# A 73-residue minibinder against an IpaB EvcA family protein

A tyrosine stands at the rim of a hydrophobic patch on the target, an IpaB EvcA family protein from Lacticaseibacillus, offering a binder both an aromatic face and a hydrogen-bonding hydroxyl. All structures and binding outcomes described here are computed, not measured.

Target sequence: MNEQTQLLLDDVKKHYTMPVDVVIDGPTSGVLTHTQSAQKLLANGHLELKVSDTTNVDYTLSHELLHMKLVTTGFPPLQYRLATGDPDVDQQFFAVGTSLYDSVMHVQIRAEQAKMGILTAEMMKQLGAGVTASLPEDPRPDQLVYCVMTLLDALVMFEGGSKGQLNYWKVNYPDALPLAQDLYATLMSKSVATPFDFRRMVVRIWRQFDQILQKHGFQETANGEFATLPPILSERQLRLTLSQTYEILHSEMTDRATKKRAYVAMGKGDQQNAFVLPLADLSSEGFQQLYQTPLKTVLLQYQVDYAIRD

Starting binder: MRRRSGDDGDDDSLLERKKRLARDGGWLKSFFKMMLKRNAHLFENNEVWISSSFSPLFEDNDEFLEIAKRWLS

Co-folded model of the target and the binder:
Amino acid sequence: MNEQTQLLLDDVKKHYTMPVDVVIDGPTSGVLTHTQSAQKLLANGHLELKVSDTTNVDYTLSHELLHMKLVTTGFPPLQYRLATGDPDVDQQFFAVGTSLYDSVMHVQIRAEQAKMGILTAEMMKQLGAGVTASLPEDPRPDQLVYCVMTLLDALVMFEGGSKGQLNYWKVNYPDALPLAQDLYATLMSKSVATPFDFRRMVVRIWRQFDQILQKHGFQETANGEFATLPPILSERQLRLTLSQTYEILHSEMTDRATKKRAYVAMGKGDQQNAFVLPLADLSSEGFQQLYQTPLKTVLLQYQVDYAIRD
Amino acid sequence: MRRRSGDDGDDDSLLERKKRLARDGGWLKSFFKMMLKRNAHLFENNEVWISSSFSPLFEDNDEFLEIAKRWLS
């Protein structure tokens, strides 16, 4: 483990109240993917970070550490506060929304890894091999979205792809590549370097993905309602009333905390689920009073996660 | 407060559309199966690990493991 990775580990540990242990245990495959690191909270209270392939420990560990750093320093964590009543359905939709969120965060993670000097030519070859290994060799029509998501992440990591990569993907994934490139173009159209810019881009990418689905005759995932992204708010917005900033949606889906139908705060500006409130016992008068309450007071009353926009 | 039009028992409600997509949408099933296969090492030995690229979202690890076993069999 090089000095830059050790400094990052030491920095990340400062944001955790429990011991953080690194375990490096696995083969040296010569191939890199983003599935080779993980976290677990152990029974003894320690948080364990596992590197499960030793091809490039500095790349694999720094990738996971940067995910942790960004969230613990203000990037909004992806939350799933709603349930459809069928956990199998829930997990399938969580996987889709998470994959897109993850690729947006990889734009910032890659930028940080470049500053650390980790992105060597050999490492990038091994990551390219990982992309190829993750893609089906003879993709079926039902694998289109999987290929789109895998190629989107590859376009992020390879900054649009080399000539050789693009030629290979044009031949082997002719339906998926243009769709991934459309998402990539949107993703690169604005900075994601701040928590606010990152959150806005996740919302935009989720919306674009639903538009792609609808153009192909499929139903939307509706992550604007289903997924929760804690809001990044200005001091001015915090002084506005709840009604000036959000519309409360009485969802058909269940609030995972209360087990009752969810009350979802949809942003008036972006139509995104920003937080979920436990309002089942509130009278009509109480609801009207809540709507007229300053936003900051509402967020504090219900202990809603939020951050101040710089 | 806004209520969705499907709240009145409309069979084209958002909840019913999501359930239908999960049941009938081949791309969603295929996507989820491929993601589970890529991350299968995270669920070995009745343990559940959380990855930045894939995370079980259940309160109960045993429930997630039963779902994963069903899909990976």

That tyrosine is Tyr146. The binder's second helix covers the patch beside it with Trp27 and Phe31, while its other two helices and its loops reach neighboring surfaces. Each candidate is compared with the parent sequence, the best design up to that point. Substitutions always refer to the binder.

## K19E+S30E+R70M

Binder residues Lys19 and Ser30 rest against target Thr84 and Asp142 respectively, and Arg70 forms a salt bridge with target Asp88. With all three replaced, the binder is predicted to hold the target about as firmly, and the parent stays.

Glu19 has no steady partner, and Met70 only grazes Asp88. Glu30 pairs with target Arg140 and hydrogen-bonds to Gln143, but lies near the like-charged Asp142. Gains and losses may cancel.

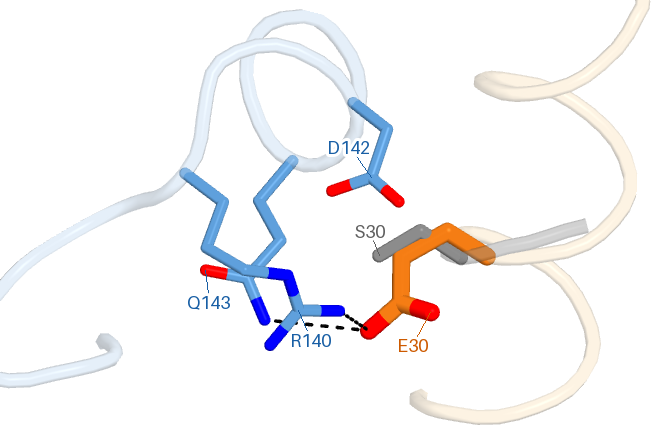
S30E beside target Arg140, Asp142 and Gln143, with the old side chain gray, the new one orange and target residues blue. Dashes in these pictures mark polar contacts in a single prediction; the text follows the consensus of the predictions, so the two can differ.

## S13A+A22W+H41T

The binder's Ser13 hydrogen-bonds to target Glu252, Ala22 touches target Val89, and His41 bonds to the backbone of target Thr35. In the model, this combination seems to hurt binding badly, and it is dropped.

No reliable bound structure emerges. Tryptophan may be too bulky for an alanine's place, but the other substitutions could also be responsible.

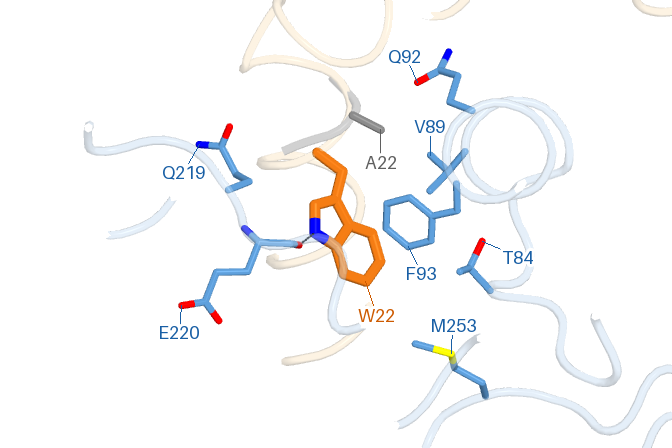
A22W among target residues including Val89, Gln92 and Phe93.

## S13A+F31Q+F32W

Here S13A accompanies two changes in the second helix. Binder Phe31 lies against target Ala95, Val96, Val145, Tyr146 and Met149, and Phe32 against target Gln91, Gln92 and Ala95. The triple substitution severely compromises predicted affinity and is discarded.

The complex cannot be modelled with confidence. A polar amide is plausibly a poor match for Phe31's greasy surroundings, though its effect is not isolated.

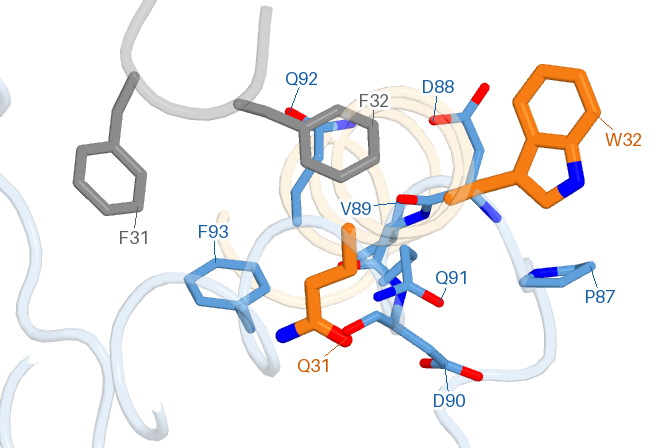
F31Q+F32W laid onto the parent's pose, near target Gln91, Gln92 and Phe93.

## M1L+S30N+I67K

The binder's Met1 contacts target His250, Tyr263 and Phe287. Ser30 touches target Asp142, and Ile67, in the third helix, meets target Pro87 and Asp88. These substitutions sharply reduce computed affinity, so the parent is kept.

The binder's placement is too uncertain for contacts to explain the loss.

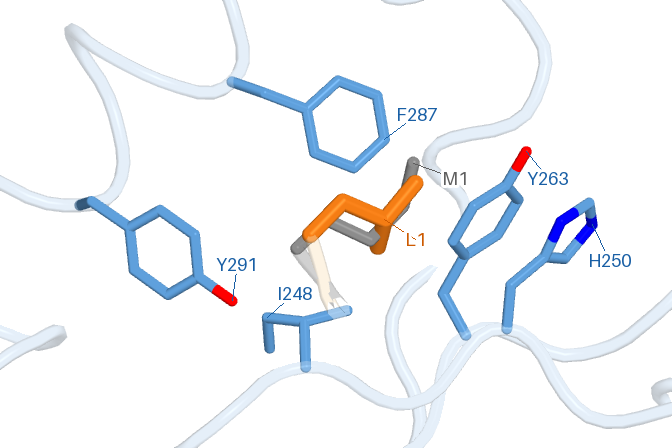
M1L beside target His250, Tyr263 and Phe287.

## G6A

Gly6, in the binder's N-terminal loop, has no persistent target contact. With alanine there, predicted binding is essentially unchanged, and glycine stays.

Ala6 and binder Arg4 gain backbone hydrogen bonds to target His250, while binder Leu15 loses one to target Glu252. The loop appears to adjust without net benefit.

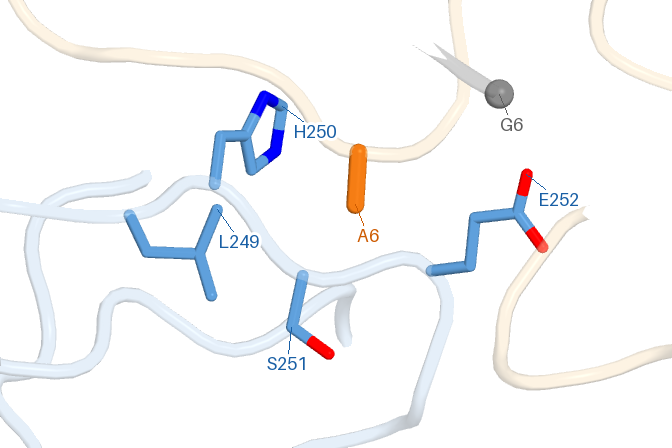
G6A near target His250 and Glu252, with the old binder laid onto the new pose.

## L14A+L28V+F32H

Binder Leu14 touches target Ala222, while Leu28 and Phe32 together cover target Gln91, Gln92, Phe93 and Ala95. Introducing these three substitutions brings a steep decline in predicted binding, and none is retained.

No dependable pose is found. Each change removes nonpolar surface, a possible shared cause.

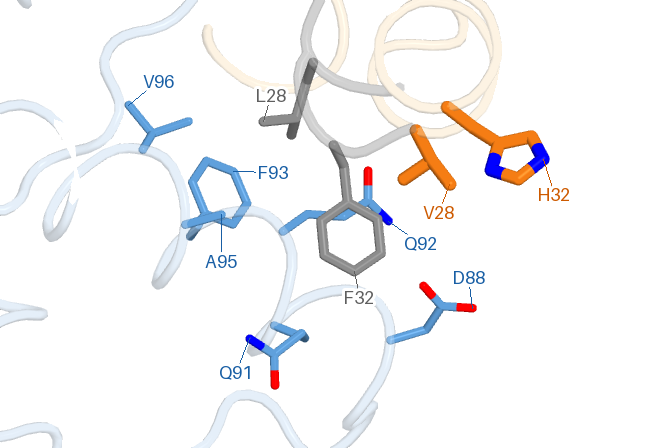
F32H and L28V laid onto the parent's pose, near target Gln91, Gln92, Phe93 and Ala95.

## F32V

This candidate changes only Phe32, the binder's ring against target Gln91, Gln92 and Ala95. With valine, the binder is predicted to hold the target less firmly, so phenylalanine remains.

Val32 reaches both glutamines but not Ala95, and binder Ser55, Leu57 and Phe64 lose contacts with Gln91. The phenyl ring probably both fills this space and supports its neighbors.

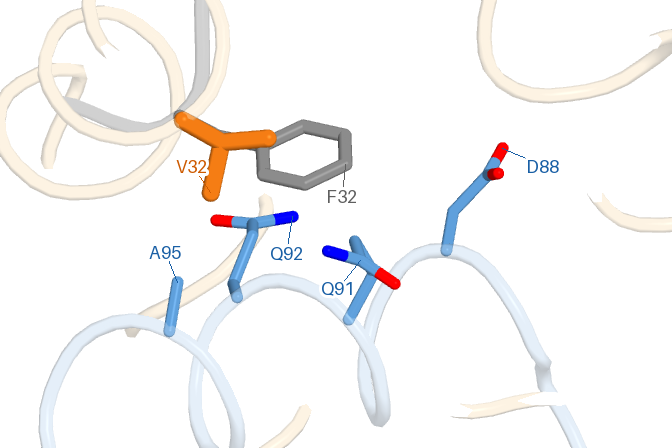
F32V beside target Gln91, Gln92 and Ala95.

## S53D

Ser53, in the binder's long central loop, hydrogen-bonds to the backbone of target His34. Aspartate here seems to help binding in the model, and this candidate becomes the parent.

Asp53 rests against His34 and hydrogen-bonds to target His63 and His106. A carboxylate is a good acceptor for histidine donors, which apparently outweighs the nearby negative charges of target Glu64 and Asp102.

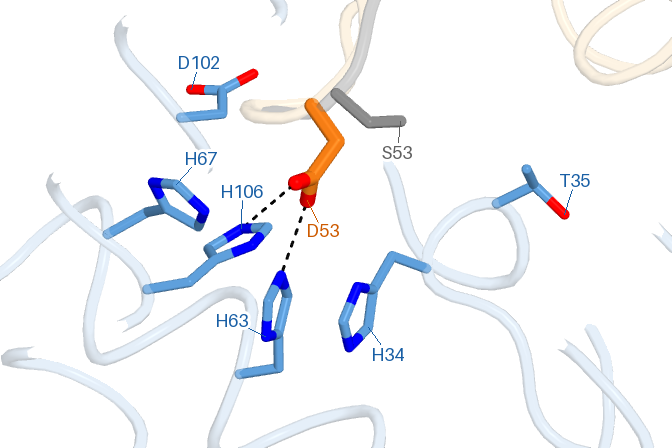
S53D among target His34, His63, Asp102 and His106.

## K19H

In the new parent, Lys19 of the first helix makes only marginal contact with target Thr84. The K19H substitution spares predicted affinity without improving it and is not adopted.

His19 lies against Thr84 and bonds to its backbone, but binder Met35 loses contact with target Tyr146. As with the earlier candidate carrying K19E, the result suggests a tolerant position.

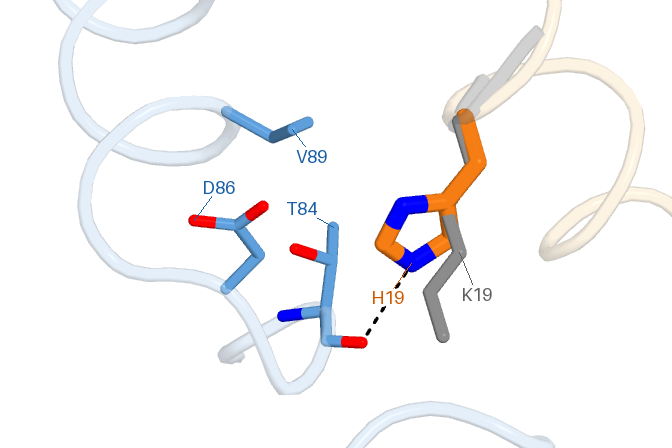
K19H beside target Thr84, Asp86 and Val89.

## M1P+R3Q+K18L

Binder Met1 sits against target Ile248, His250, Tyr263 and Phe287, and Arg3 hydrogen-bonds to His250 near target Arg261. Lys18 contacts target Phe93, Phe226 and Met253 and bonds to the Thr221 backbone. Together the substitutions enhance predicted affinity, and all are carried forward.

Pro1 keeps its predecessor's partners except His250. Gln3 preserves the hydrogen bond without the like-charge pairing, and Leu18 meets Phe93, Thr221 and Met253. Relieved repulsion and an uncharged side chain in nonpolar surroundings could both contribute.

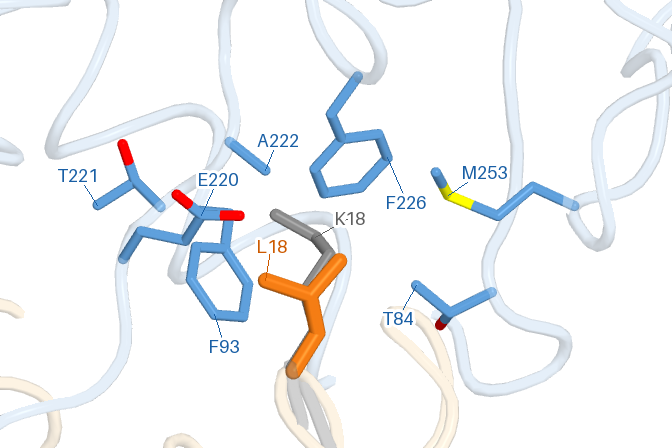
K18L among target Phe93, Thr221, Phe226 and Met253.

## I50V

Binder Ile50 pairs with target Gln39 through a backbone hydrogen bond. Relative to the parent, computed binding stays about the same, and isoleucine is kept.

Val50 makes the same bond, so the missing methyl group probably matters little.

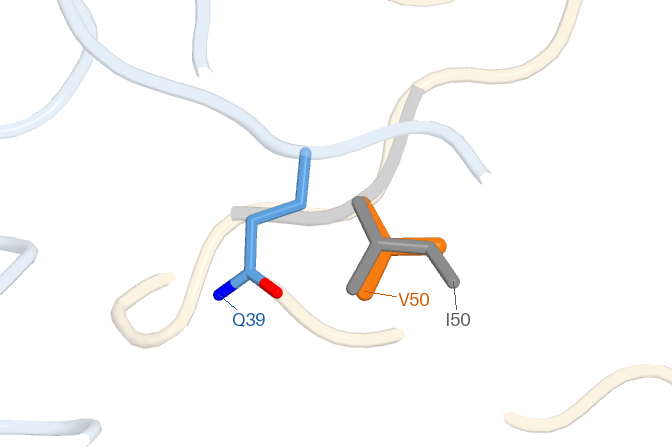
I50V beside target Gln39.

## L15A+E59D

Leu15, in the binder's first helix, touches target Thr84 and Glu252, whereas Glu59, in the central loop, has no lasting partner. Introducing this pair improves predicted binding and gives a new parent.

Ala15 contacts target Thr84 and Met253, while binder Leu14, Leu18 and Lys19 gain contacts with target Met253, Thr84 and Val89 respectively. The smaller residue may let the helix settle closer. Asp59 makes no steady contact, but an indirect contribution remains possible.

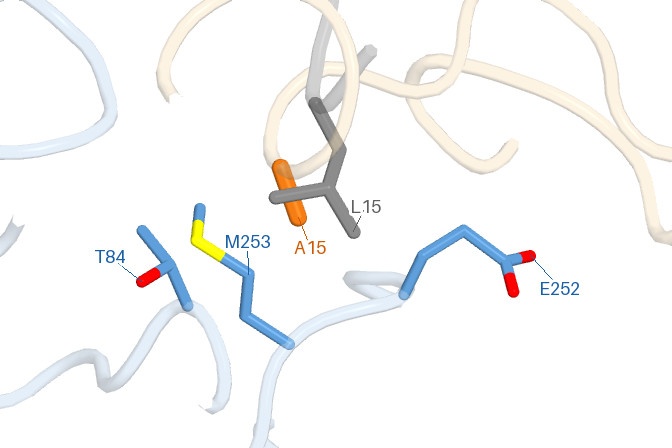
L15A beside target Thr84, Glu252 and Met253.

## R4L

Binder Arg4 only brushes target Leu249 and His250. With leucine, the binder is expected to hold the target about as firmly, and the parent stands.

Leu4 nestles against target Glu225, Leu249, Ser251 and Val264 and forms a backbone bond with His250. The contacts do not explain why this brings no clear gain.

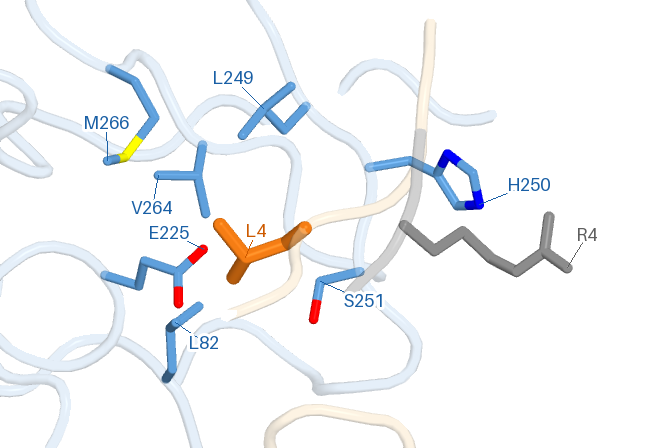
R4L among target Glu225, Leu249, His250, Ser251 and Val264.

## L14Y+R38A+L57F

The binder's Leu14 touches target Glu225 and Met253. Arg38 contacts target Thr35 and hydrogen-bonds to Tyr146, and Leu57 lies against target Asp90, Gln91, Phe94 and Arg256. This set seems to hurt modelled binding and is not kept.

Tyr14 gains contacts, but Ala38 loses Tyr146. Phe57 picks up target Tyr80 while giving up its packing against Asp90, Gln91 and Arg256. The first helix also loses contacts, so no single cause can be assigned.

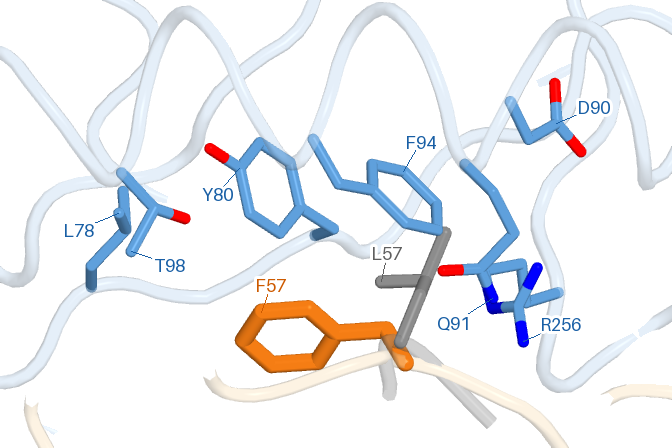
L57F among target Tyr80, Asp90, Gln91, Phe94 and Arg256.

## What the target asks of a binder

The best design carries M1P+R3Q+L15A+K18L+S53D+E59D. It is predicted to bind far better than the starting sequence, with a confidently modelled interface.

Final binder: PRQRSGDDGDDDSLAERLKRLARDGGWLKSFFKMMLKRNAHLFENNEVWISSDFSPLFDDNDEFLEIAKRWLS

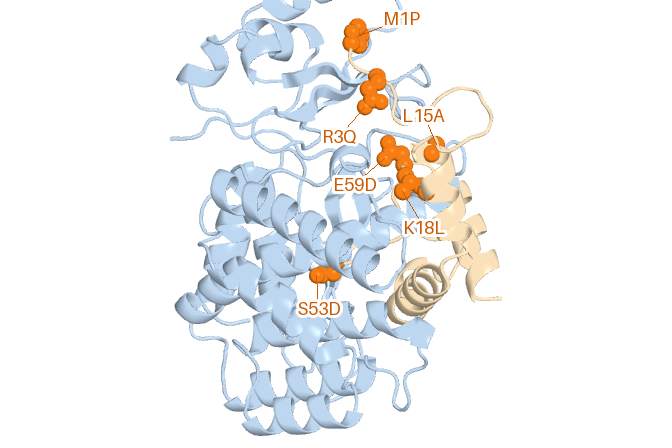
The final complex, with the target pale blue, the binder pale orange and the substituted side chains as orange spheres.

The predictions favor a hydrophobic second helix, with binder Trp27, Leu28, Phe31 and Phe32 covering the target surface around Phe93, Ala95, Val96 and Val145. Single substitutions give the clearest preferences: phenylalanine over valine at binder position 32, and aspartate over serine at 53, facing target His63 and His106.

Combined substitutions suggest, less certainly, alanine at 15, leucine at 18 and an uncharged hydrogen-bonding residue at 3. The favored design also keeps binder Arg38 against target Tyr146, binder Trp49 on the target strands around Gln39, and backbone pairing at binder positions 2 and 50. Positions 4, 6, 19 and 50 appear to tolerate the side chains tried.

The predictions argue against trading Phe32 for a small residue. More tentatively, they discourage polarity at 31, bulk at 22 and removal of the Arg38 side chain.